# Designing a nanobody against a bacterial DUF4332 domain-containing protein

Our target is a bacterial DUF4332 domain-containing protein: MSGGDQGHPREWNDLPQSFRQERIDLEKAGIRCWEALRDLDDLQLSRLVRGGRSSPRNLNRLRGIATLVCELDLAPQDAALLMHAGIASRRALADCTPEQLVRQTGRLQRSLGIARPGSVDLPMAKAWIQQARQLRN

Our starting nanobody, numbered sequentially along its chain, is: DVQLQESGGGLVQAGGSLRLSCAASGSILAFNEVGWWRQAPGKEREFVARIDDEGDTELADSVKGRFTISIDSAENTLALQMNRLKPEDTAVYYCFASLVRDYWGQGTQVTVSS

Co-folded model of the target and the binder:
């Protein structure tokens, strides 16, 4: 997924299986891009839960991922890593130190049993945090 | 990456039972969802069962009433109890775990003879 396609809605095409029901329900409702998912309000979320098989928890997770993708121009897998590691907003990311970010993402990866944790290294963490701080205003 | 290892497959006569297990290199409970898919020869991989991090389960219509999915947190394993097996259940069964991305085991063969 490219984060650099300015002026066009960014569609997802590789959501994990844990979001399979949400993907089906969102697509049936005409929600197929990250921007539309970011903008999903609570009434629409409630309708998806009642009218389909989507879970409120998973829809909130997807909304958080979409917010990070859209606000920080992150690749969806990076946004998902941050969201699941507990860094679910631009402000939260801007408030991290690079060392804290590496530690938090590494902790998640170790709990999953990934033999080579550290896909987020210090240079990457610094770049993401700097980006989040530049958009702070 | 995440290591998933299936066990418990084999040959069984129709009407019989098997119990599949999946061990993970990390905590099974750390994933958003864990479950089982299967692939019969010449067919696409198809969903069998899942259990999410809230304990909610889903089974494919073709296996409802016959299969049960569970997590043994003490042993850190995912299980699939398969009862009243039919020849149509013959497939390679794959454990999967899902969070940021999907992780798959190597698969275990289940063969149900008529």
């Amino acid at each position: 997924m490219s984060g650099g396609d300015q002026g066009h809605p960014r569609e997802w095409n590789d959501l994990p299986q844990s979001f399979r029901q949400e993907r089906i329900d969102l697509e049936k409702a005409g929600i197929r891009c990250w921007e539309a998912l970011r903008d999903l309000d609570d009434l629409q979320l409630s309708r998806l839960v009642r009218g389909g098989r989507s879970s409120p928890r998973n829809l909130n997770r997807l909304r958080g991922i979409a917010t990070l993708v859209c606000e920080l121009d992150l690749a969806p897998q990076d946004a998902a890593l941050l969201m699941h590691a507990g860094i679910a907003s631009r402000r939260a990311l801007a408030d991290c130190t690079p060392e804290q970010l590496v530690r938090q993402t590494g902790r998640l990866q170790r709990s999953l049993g990934i033999a080579r944790p550290g896909s987020v290294d210090l240079p990457m963490a610094k770049a993401w945090i700097q980006q989040a701080r530049q958009l702070r205003n | 990456d995440v290591q998933l290892q299936e066990s418990g497959g084999g040959l069984v006569q129709a009407g019989g039972s098997l119990r599949l297990s999946c061990a993970a290199s990390g905590s099974i409970l750390a994933f958003n969802e864990v479950g089982w898919w299967r692939q019969a020869p010449g067919k696409e991989r198809e969903f069998v069962a899942r259990i999410d991090d809230e304990g909610d389960t889903e089974l494919a219509d073709s296996v409802k009433g016959r299969f049960t999915i569970s997590i043994d947190s003490a042993e850190n394993t995912l299980a699939l109890q398969m009862n009243r097996l039919k020849p149509e259940d013959t497939a390679v069964y794959y454990c999967f775990a899902s969070l940021v991305r999907d992780y798959w085991g190597q698969g275990t063969q289940v063969t149900v003879s008529s």

However plausible they seem, the structures and binding effects here are all computed, not measured.

## A30L/E33D/E54D/S98G

We begin with four substitutions. The binder's Ala30, Glu33 and Glu54 rest against target Ser111, Ser18 and Arg57 respectively, the last with a salt bridge, while its Ser98 hydrogen-bonds to target Ser18. The predicted effect on binding, judged against the start, is a reduction.

Leu30, Asp33 and Asp54 keep their partners, but Gly98 loses the hydrogen bonds. The missing hydroxyl is a reasonable suspect, though other contacts also change. The start remains the current lead.

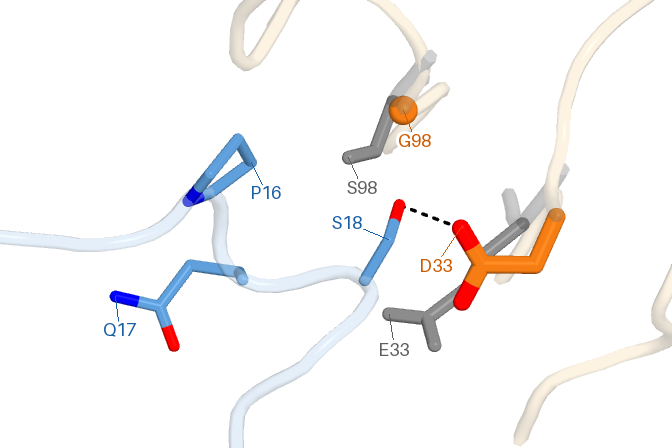
S98G and E33D beside target Pro16, Gln17 and Ser18, with old side chains gray, new ones orange and target residues blue. Throughout, dashed lines are the polar contacts of just the one model drawn; the description keeps to bonds found in a majority of the models.

## S98D

Now Ser98 alone changes, a CDR3 residue that bonds to both the backbone and side chain of target Ser18. A quick look at the prediction: S98D seems to hurt binding.

Aspartate keeps those bonds and adds packing on target Pro16, so the contacts don't explain the loss. Perhaps a charge is costly to bury here.

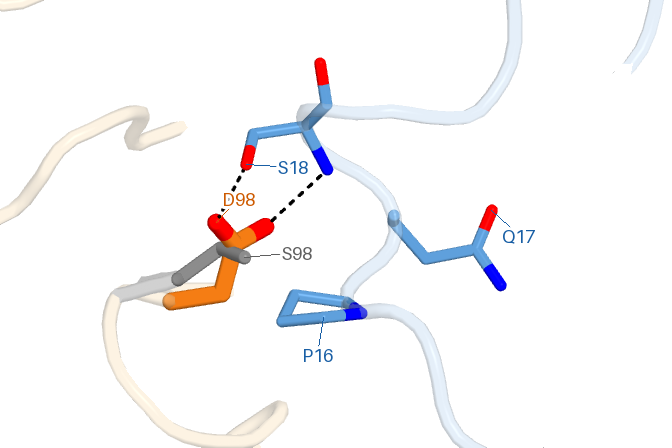
S98D beside target Pro16, Gln17 and Ser18.

## N32S/F96A/R101Y/D102P

Binder Asn32 hydrogen-bonds to target Ser18, Asn58 and Arg61. In CDR3, Phe96 and Asp102 lie against target Gln17, Asp102 also bonding to its backbone, and Arg101 grazes target Pro16. In the model, these substitutions render the binder less sticky.

The pose shifts. Tyr101 spreads over a patch including target Trp12 and Trp34, but the hydrogen bonds from positions 32 and 102 disappear. The new packing apparently cannot repay the losses.

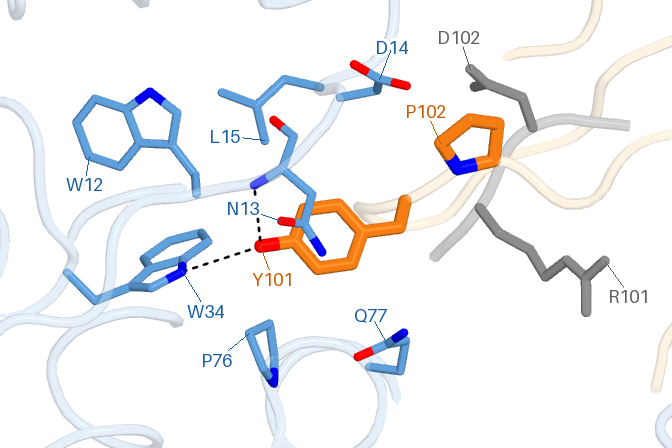
R101Y and D102P with target Trp12 through Leu15, Trp34, Pro76 and Gln77.

## D53L

Asp53, in CDR2, forms salt bridges with target Arg57 and Arg61. Predicted affinity after D53L: reduced.

Leucine makes no lasting contact, probably because a hydrocarbon offers these arginines no countercharge.

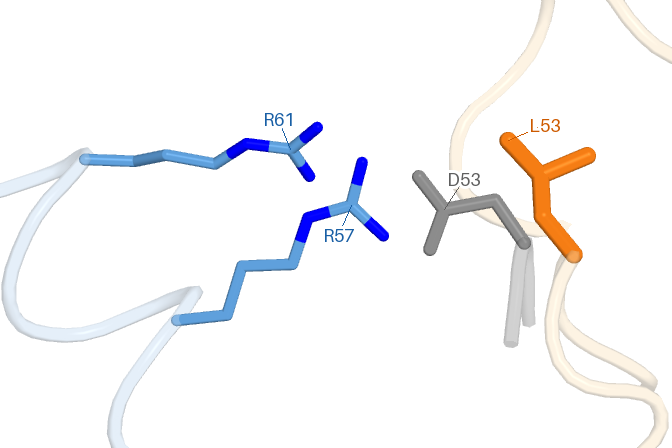
D53L with target Arg57 and Arg61.

## D53T

The same aspartate, paired with target Arg57 and Arg61, now becomes a small, polar threonine. With this modification, the binder's computed affinity falls.

Threonine also fails to engage the target. Taken with leucine, this suggests that the position needs negative charge, and that polarity alone is insufficient.

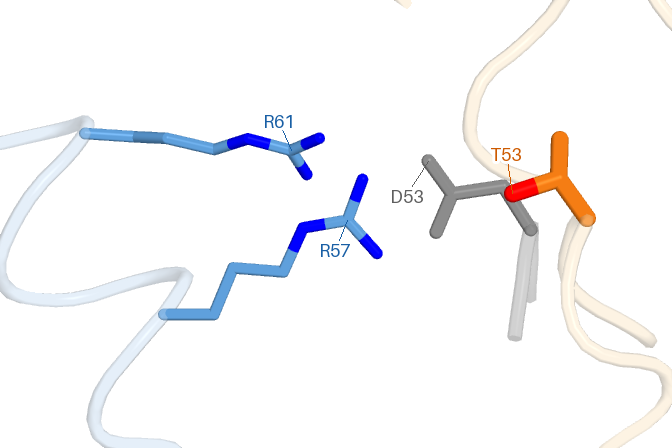
D53T with target Arg57 and Arg61.

## E33L/R50S/F96S/L99I

Binder Glu33 and Phe96 touch target Ser18 and Gln17 respectively. Arg50, in CDR2, sits close to target Arg20, and Leu99, in CDR3, nestles against target His84, Leu108 and Leu112. The predicted effect, judged against the current lead, is an improvement, and we carry all four substitutions forward.

Leu33 lies against target Gln17 and Ser18, Ile99 retains target His84 and Leu112, and neither serine makes steady contact. Binder Asn32 trades its bonds to target Ser18 and Arg61 for one to His84. Relief of repulsion between Arg50 and Arg20 is an attractive explanation, but nothing isolates it.

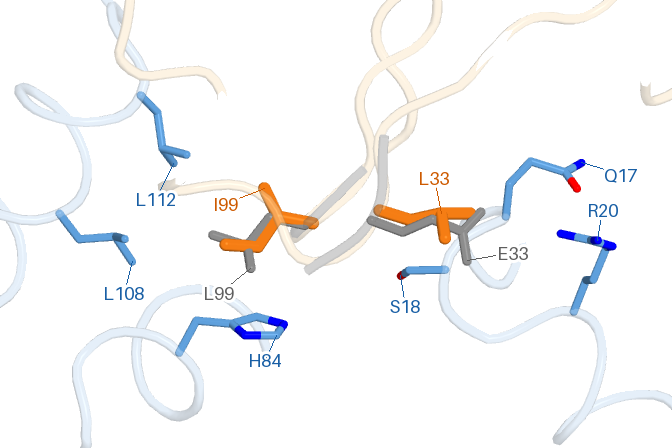
L99I and E33L with target Gln17, Ser18, Arg20, His84, Leu108 and Leu112.

## G26H

Gly26, in CDR1, only brushes target Ser111, Leu112 and Gly113. At a glance, G26H seems to hurt predicted binding.

Histidine settles against target Leu112 and Gly113, but binder Ser27 loses its backbone hydrogen bond to target Ser111, and binder Ala30 loses its packing there. Making room for the ring may displace the loop.

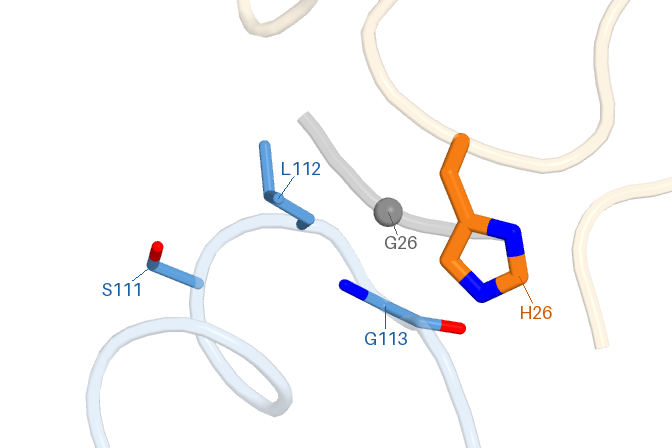
G26H beside target Ser111, Leu112 and Gly113.

## R101P

In the current lead, Arg101 hydrogen-bonds to target Gln77. As modelled, R101P leaves the binder less sticky toward the target.

Proline finds no steady partner, and neighbouring binder Val100 loses touch with target Leu81. Beyond removing a bond, proline's rigid backbone may reshape CDR3.

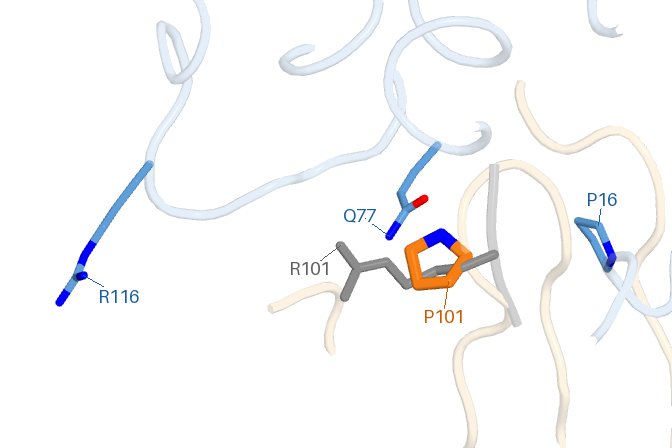
R101P with target Pro16, Gln77 and Arg116.

## S27N

Binder Ser27 hydrogen-bonds to target Ser111, backbone to backbone. Expected affinity after S27N: about unchanged, so we keep serine.

Asparagine makes the same bond, although binder Asn32 loses its bond to target His84. A main-chain interaction plausibly cares little which of these side chains is attached.

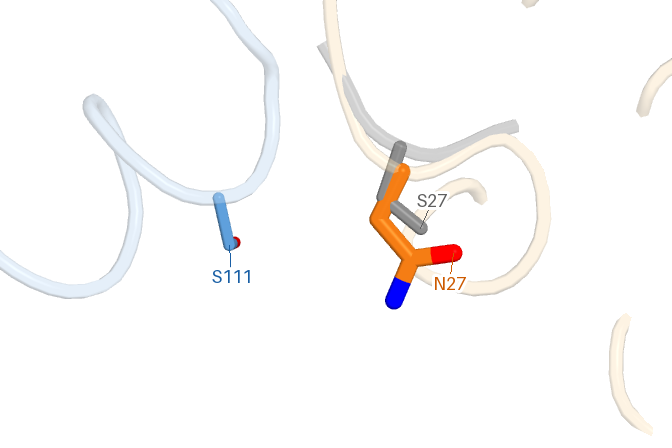
S27N beside target Ser111.

## L33E

Leu33, in CDR1, leans on target Gln17 and Ser18, and this design returns it to the original glutamate. Through L33E, predicted affinity rises, and the design becomes the current lead.

Glu33 touches target Ser18 and forms a salt bridge with target Arg20, which also gains a hydrogen bond to binder Ser50. The starting glutamate lacks that bridge, so removing binder Arg50 may be what frees it to pair. Notice that a successful group of substitutions can contain one that is better undone.

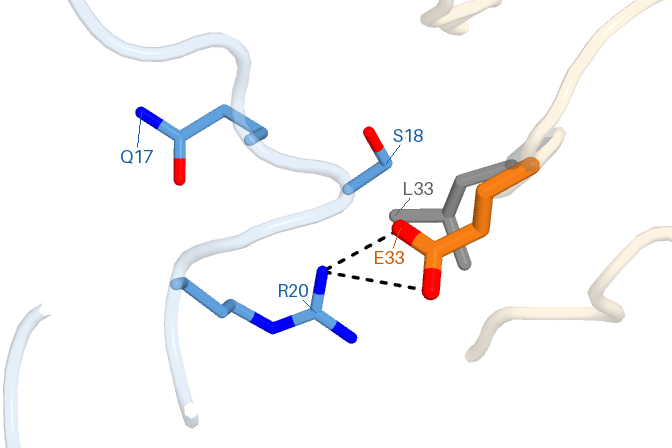
L33E with target Gln17, Ser18 and Arg20.

## E54V

Glu54, in CDR2, lies along target Arg57 and forms a salt bridge with it. The computed effect of E54V, judged against the current lead, is roughly neutral, and glutamate stays.

Valine keeps the packing without the bridge. This charge seems dispensable, perhaps because binder Asp53 already pairs with the same arginine.

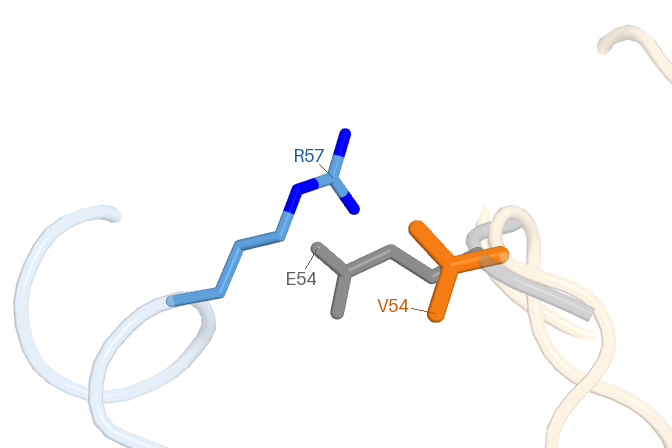
E54V beside target Arg57.

## F31V/E33V/D102A/Y103L

Binder Phe31 rests on target Leu112, Glu33 pairs with target Arg20, Asp102 bonds to the backbone of target Gln17, and Tyr103 skims target Ile114. The quick verdict from the prediction: these substitutions seem to hurt binding badly.

No reliable pose emerges, so we cannot read new contacts. Removing an aromatic ring and two polar anchors together may simply take away too much.

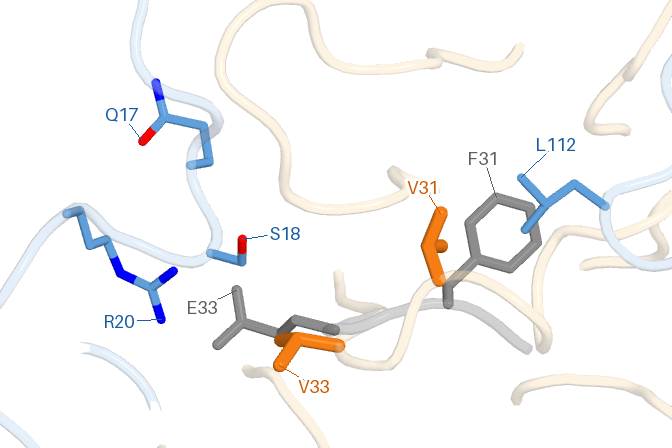
E33V and F31V, laid onto the earlier design's pose, with target Gln17, Ser18, Arg20 and Leu112.

## S98L/R101W/D102I/Y103M

These substitutions all fall in CDR3. Ser98 and Asp102 hydrogen-bond to the target's Gln17–Ser18 stretch, while Arg101 and Tyr103 make only glancing contact. In the model, this set renders the binder far less sticky.

The binder cannot be placed with confidence. Leucine and isoleucine side chains cannot hydrogen-bond, which may matter, but we can't apportion the blame.

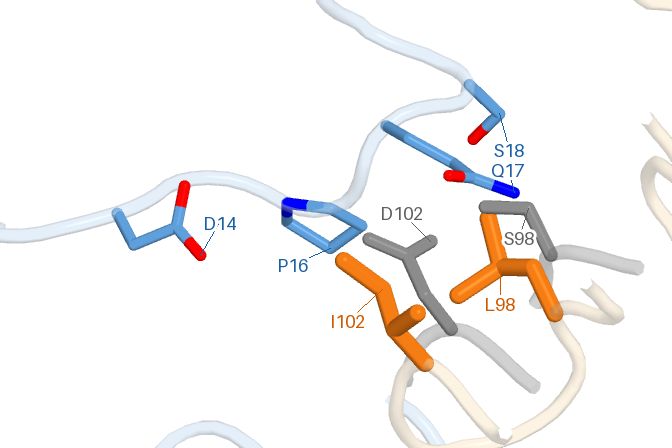
S98L and D102I with target Asp14, Pro16, Gln17 and Ser18.

## G26S/F31G/S98L/D102W

In CDR1, Gly26 grazes target Leu112 and Phe31 presses on it. In CDR3, Ser98 and Asp102 hold the target's Pro16–Ser18 loop. Predicted affinity after these substitutions: sharply reduced.

Again we have no trustworthy pose. Plausibly both patches suffer, one losing a ring and the other receiving bulk in place of hydrogen bonds.

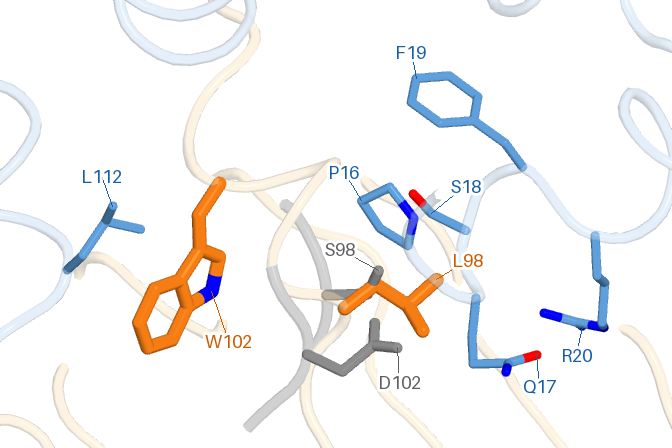
S98L and D102W, laid onto the earlier design's pose, with target Pro16 through Arg20 and Leu112.

## G26F/S50Y/R101N/D102E

Binder Gly26 and Arg101 touch the target lightly, while Ser50 bonds to target Arg20 and Asp102 to the backbone of target Gln17. With the binder modified this way, its modelled affinity falls steeply.

The pose is too uncertain for contacts to explain this. Two new rings may crowd the interface, and glutamate, though still acidic, is longer than aspartate.

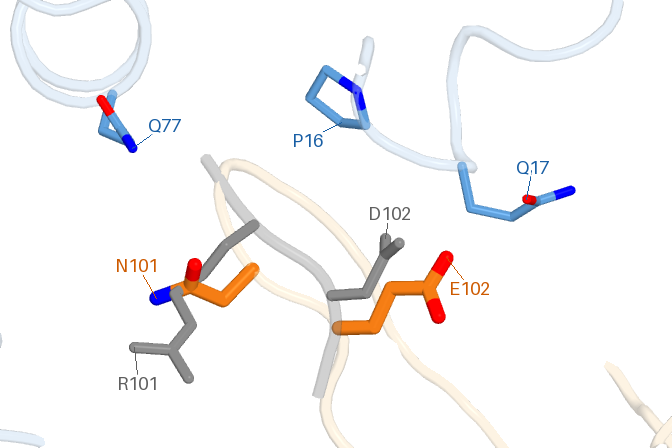
D102E and R101N with target Pro16, Gln17 and Gln77.

## E33W

We return to binder Glu33, which touches target Ser18 and pairs with target Arg20. The predicted effect of E33W, judged against the current lead, is a reduction.

Tryptophan covers target Gln17 and Ser18, as leucine does, but target Arg20 loses both the salt bridge and its bond to binder Ser50. Charge pairing seems worth more here than extra surface.

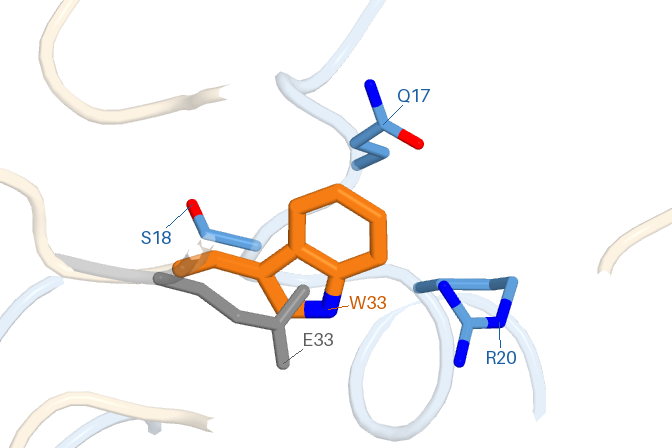
E33W with target Gln17, Ser18 and Arg20.

## N32W

In the current lead, Asn32 only skims target Ser18, Phe19, Arg61 and His84. In brief, N32W seems to hurt computed binding.

Tryptophan fits against target Phe19, Arg61, Ile65 and His84 and hydrogen-bonds to that histidine, while binder Val2 leaves target Leu112. The contacts mostly grow, so they don't readily explain the result.

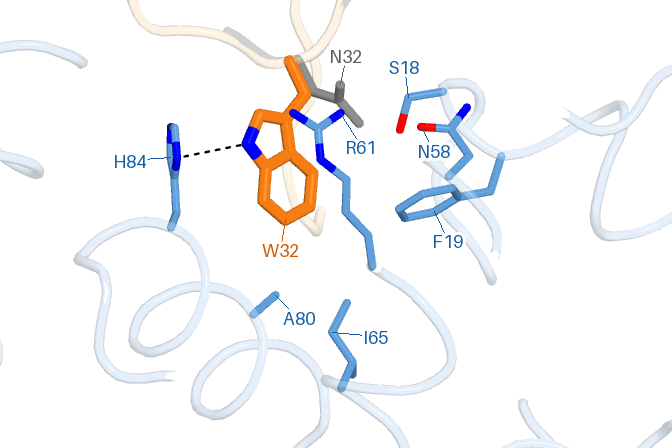
N32W among target Ser18, Phe19, Asn58, Arg61, Ile65, Ala80 and His84.

## I99Y

Ile99, in CDR3, sits against target His84 and Leu112. By prediction, I99Y makes the binder far less sticky.

Tyrosine additionally reaches target Leu81, Leu108 and Ile114, and binder Val2 again loses target Leu112. That hardly accounts for so large a drop. The ring may be too bulky, or its hydroxyl costly to bury among nonpolar residues.

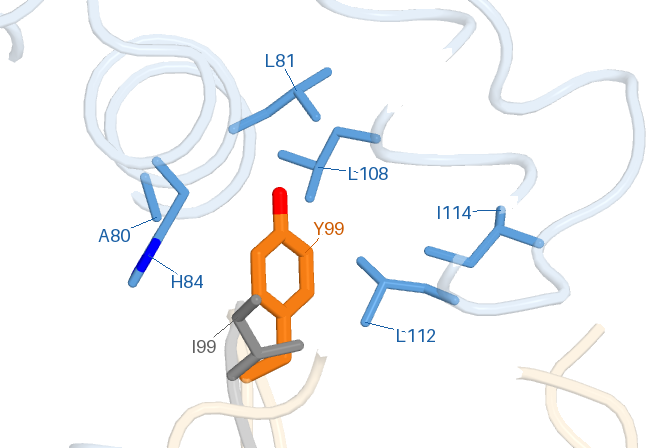
I99Y among target Ala80, Leu81, His84, Leu108, Leu112 and Ile114.

## R50S/F96S/L99I

The best design overall comes from E33L/R50S/F96S/L99I followed by L33E, leaving R50S/F96S/L99I. It has a confidently modelled interface and is predicted to bind far better than the start.

Its sequence is: DVQLQESGGGLVQAGGSLRLSCAASGSILAFNEVGWWRQAPGKEREFVASIDDEGDTELADSVKGRFTISIDSAENTLALQMNRLKPEDTAVYYCSASIVRDYWGQGTQVTVSS

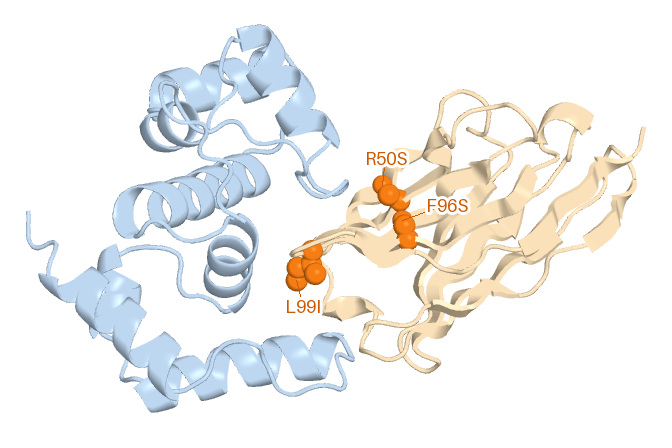
The whole final complex, with the target pale blue, the binder pale orange and the R50S/F96S/L99I side chains as orange spheres.

## What this target wants from a binder

The predictions favor acidic side chains facing the target's arginines: binder Glu33 toward target Arg20, and binder Asp53 toward target Arg57 and Arg61. Binder Glu58, never varied, pairs with target Arg20 and Arg53, while the charge at position 54 appears optional. A small, neutral residue at binder position 50 seems preferable to arginine, though that evidence comes from grouped substitutions.

Along the target's Pro16–Ser18 loop, they favor short hydrogen-bonding side chains, the binder's Ser98 and Asp102. Every design that changes either is predicted to bind worse, although Asp102 never changes alone.

Around target Leu81, His84 and Leu112, they favor nonpolar packing from binder Phe31, Ile99 and Val100, with an aliphatic residue rather than tyrosine at 99. They also favor keeping binder Gly26 and the backbone bond from position 27 to target Ser111.

They disfavor neutralizing binder position 33 or 53, proline at 101, and aromatic rings at 26, 32, 33 or 99, even where those rings touch more of the target.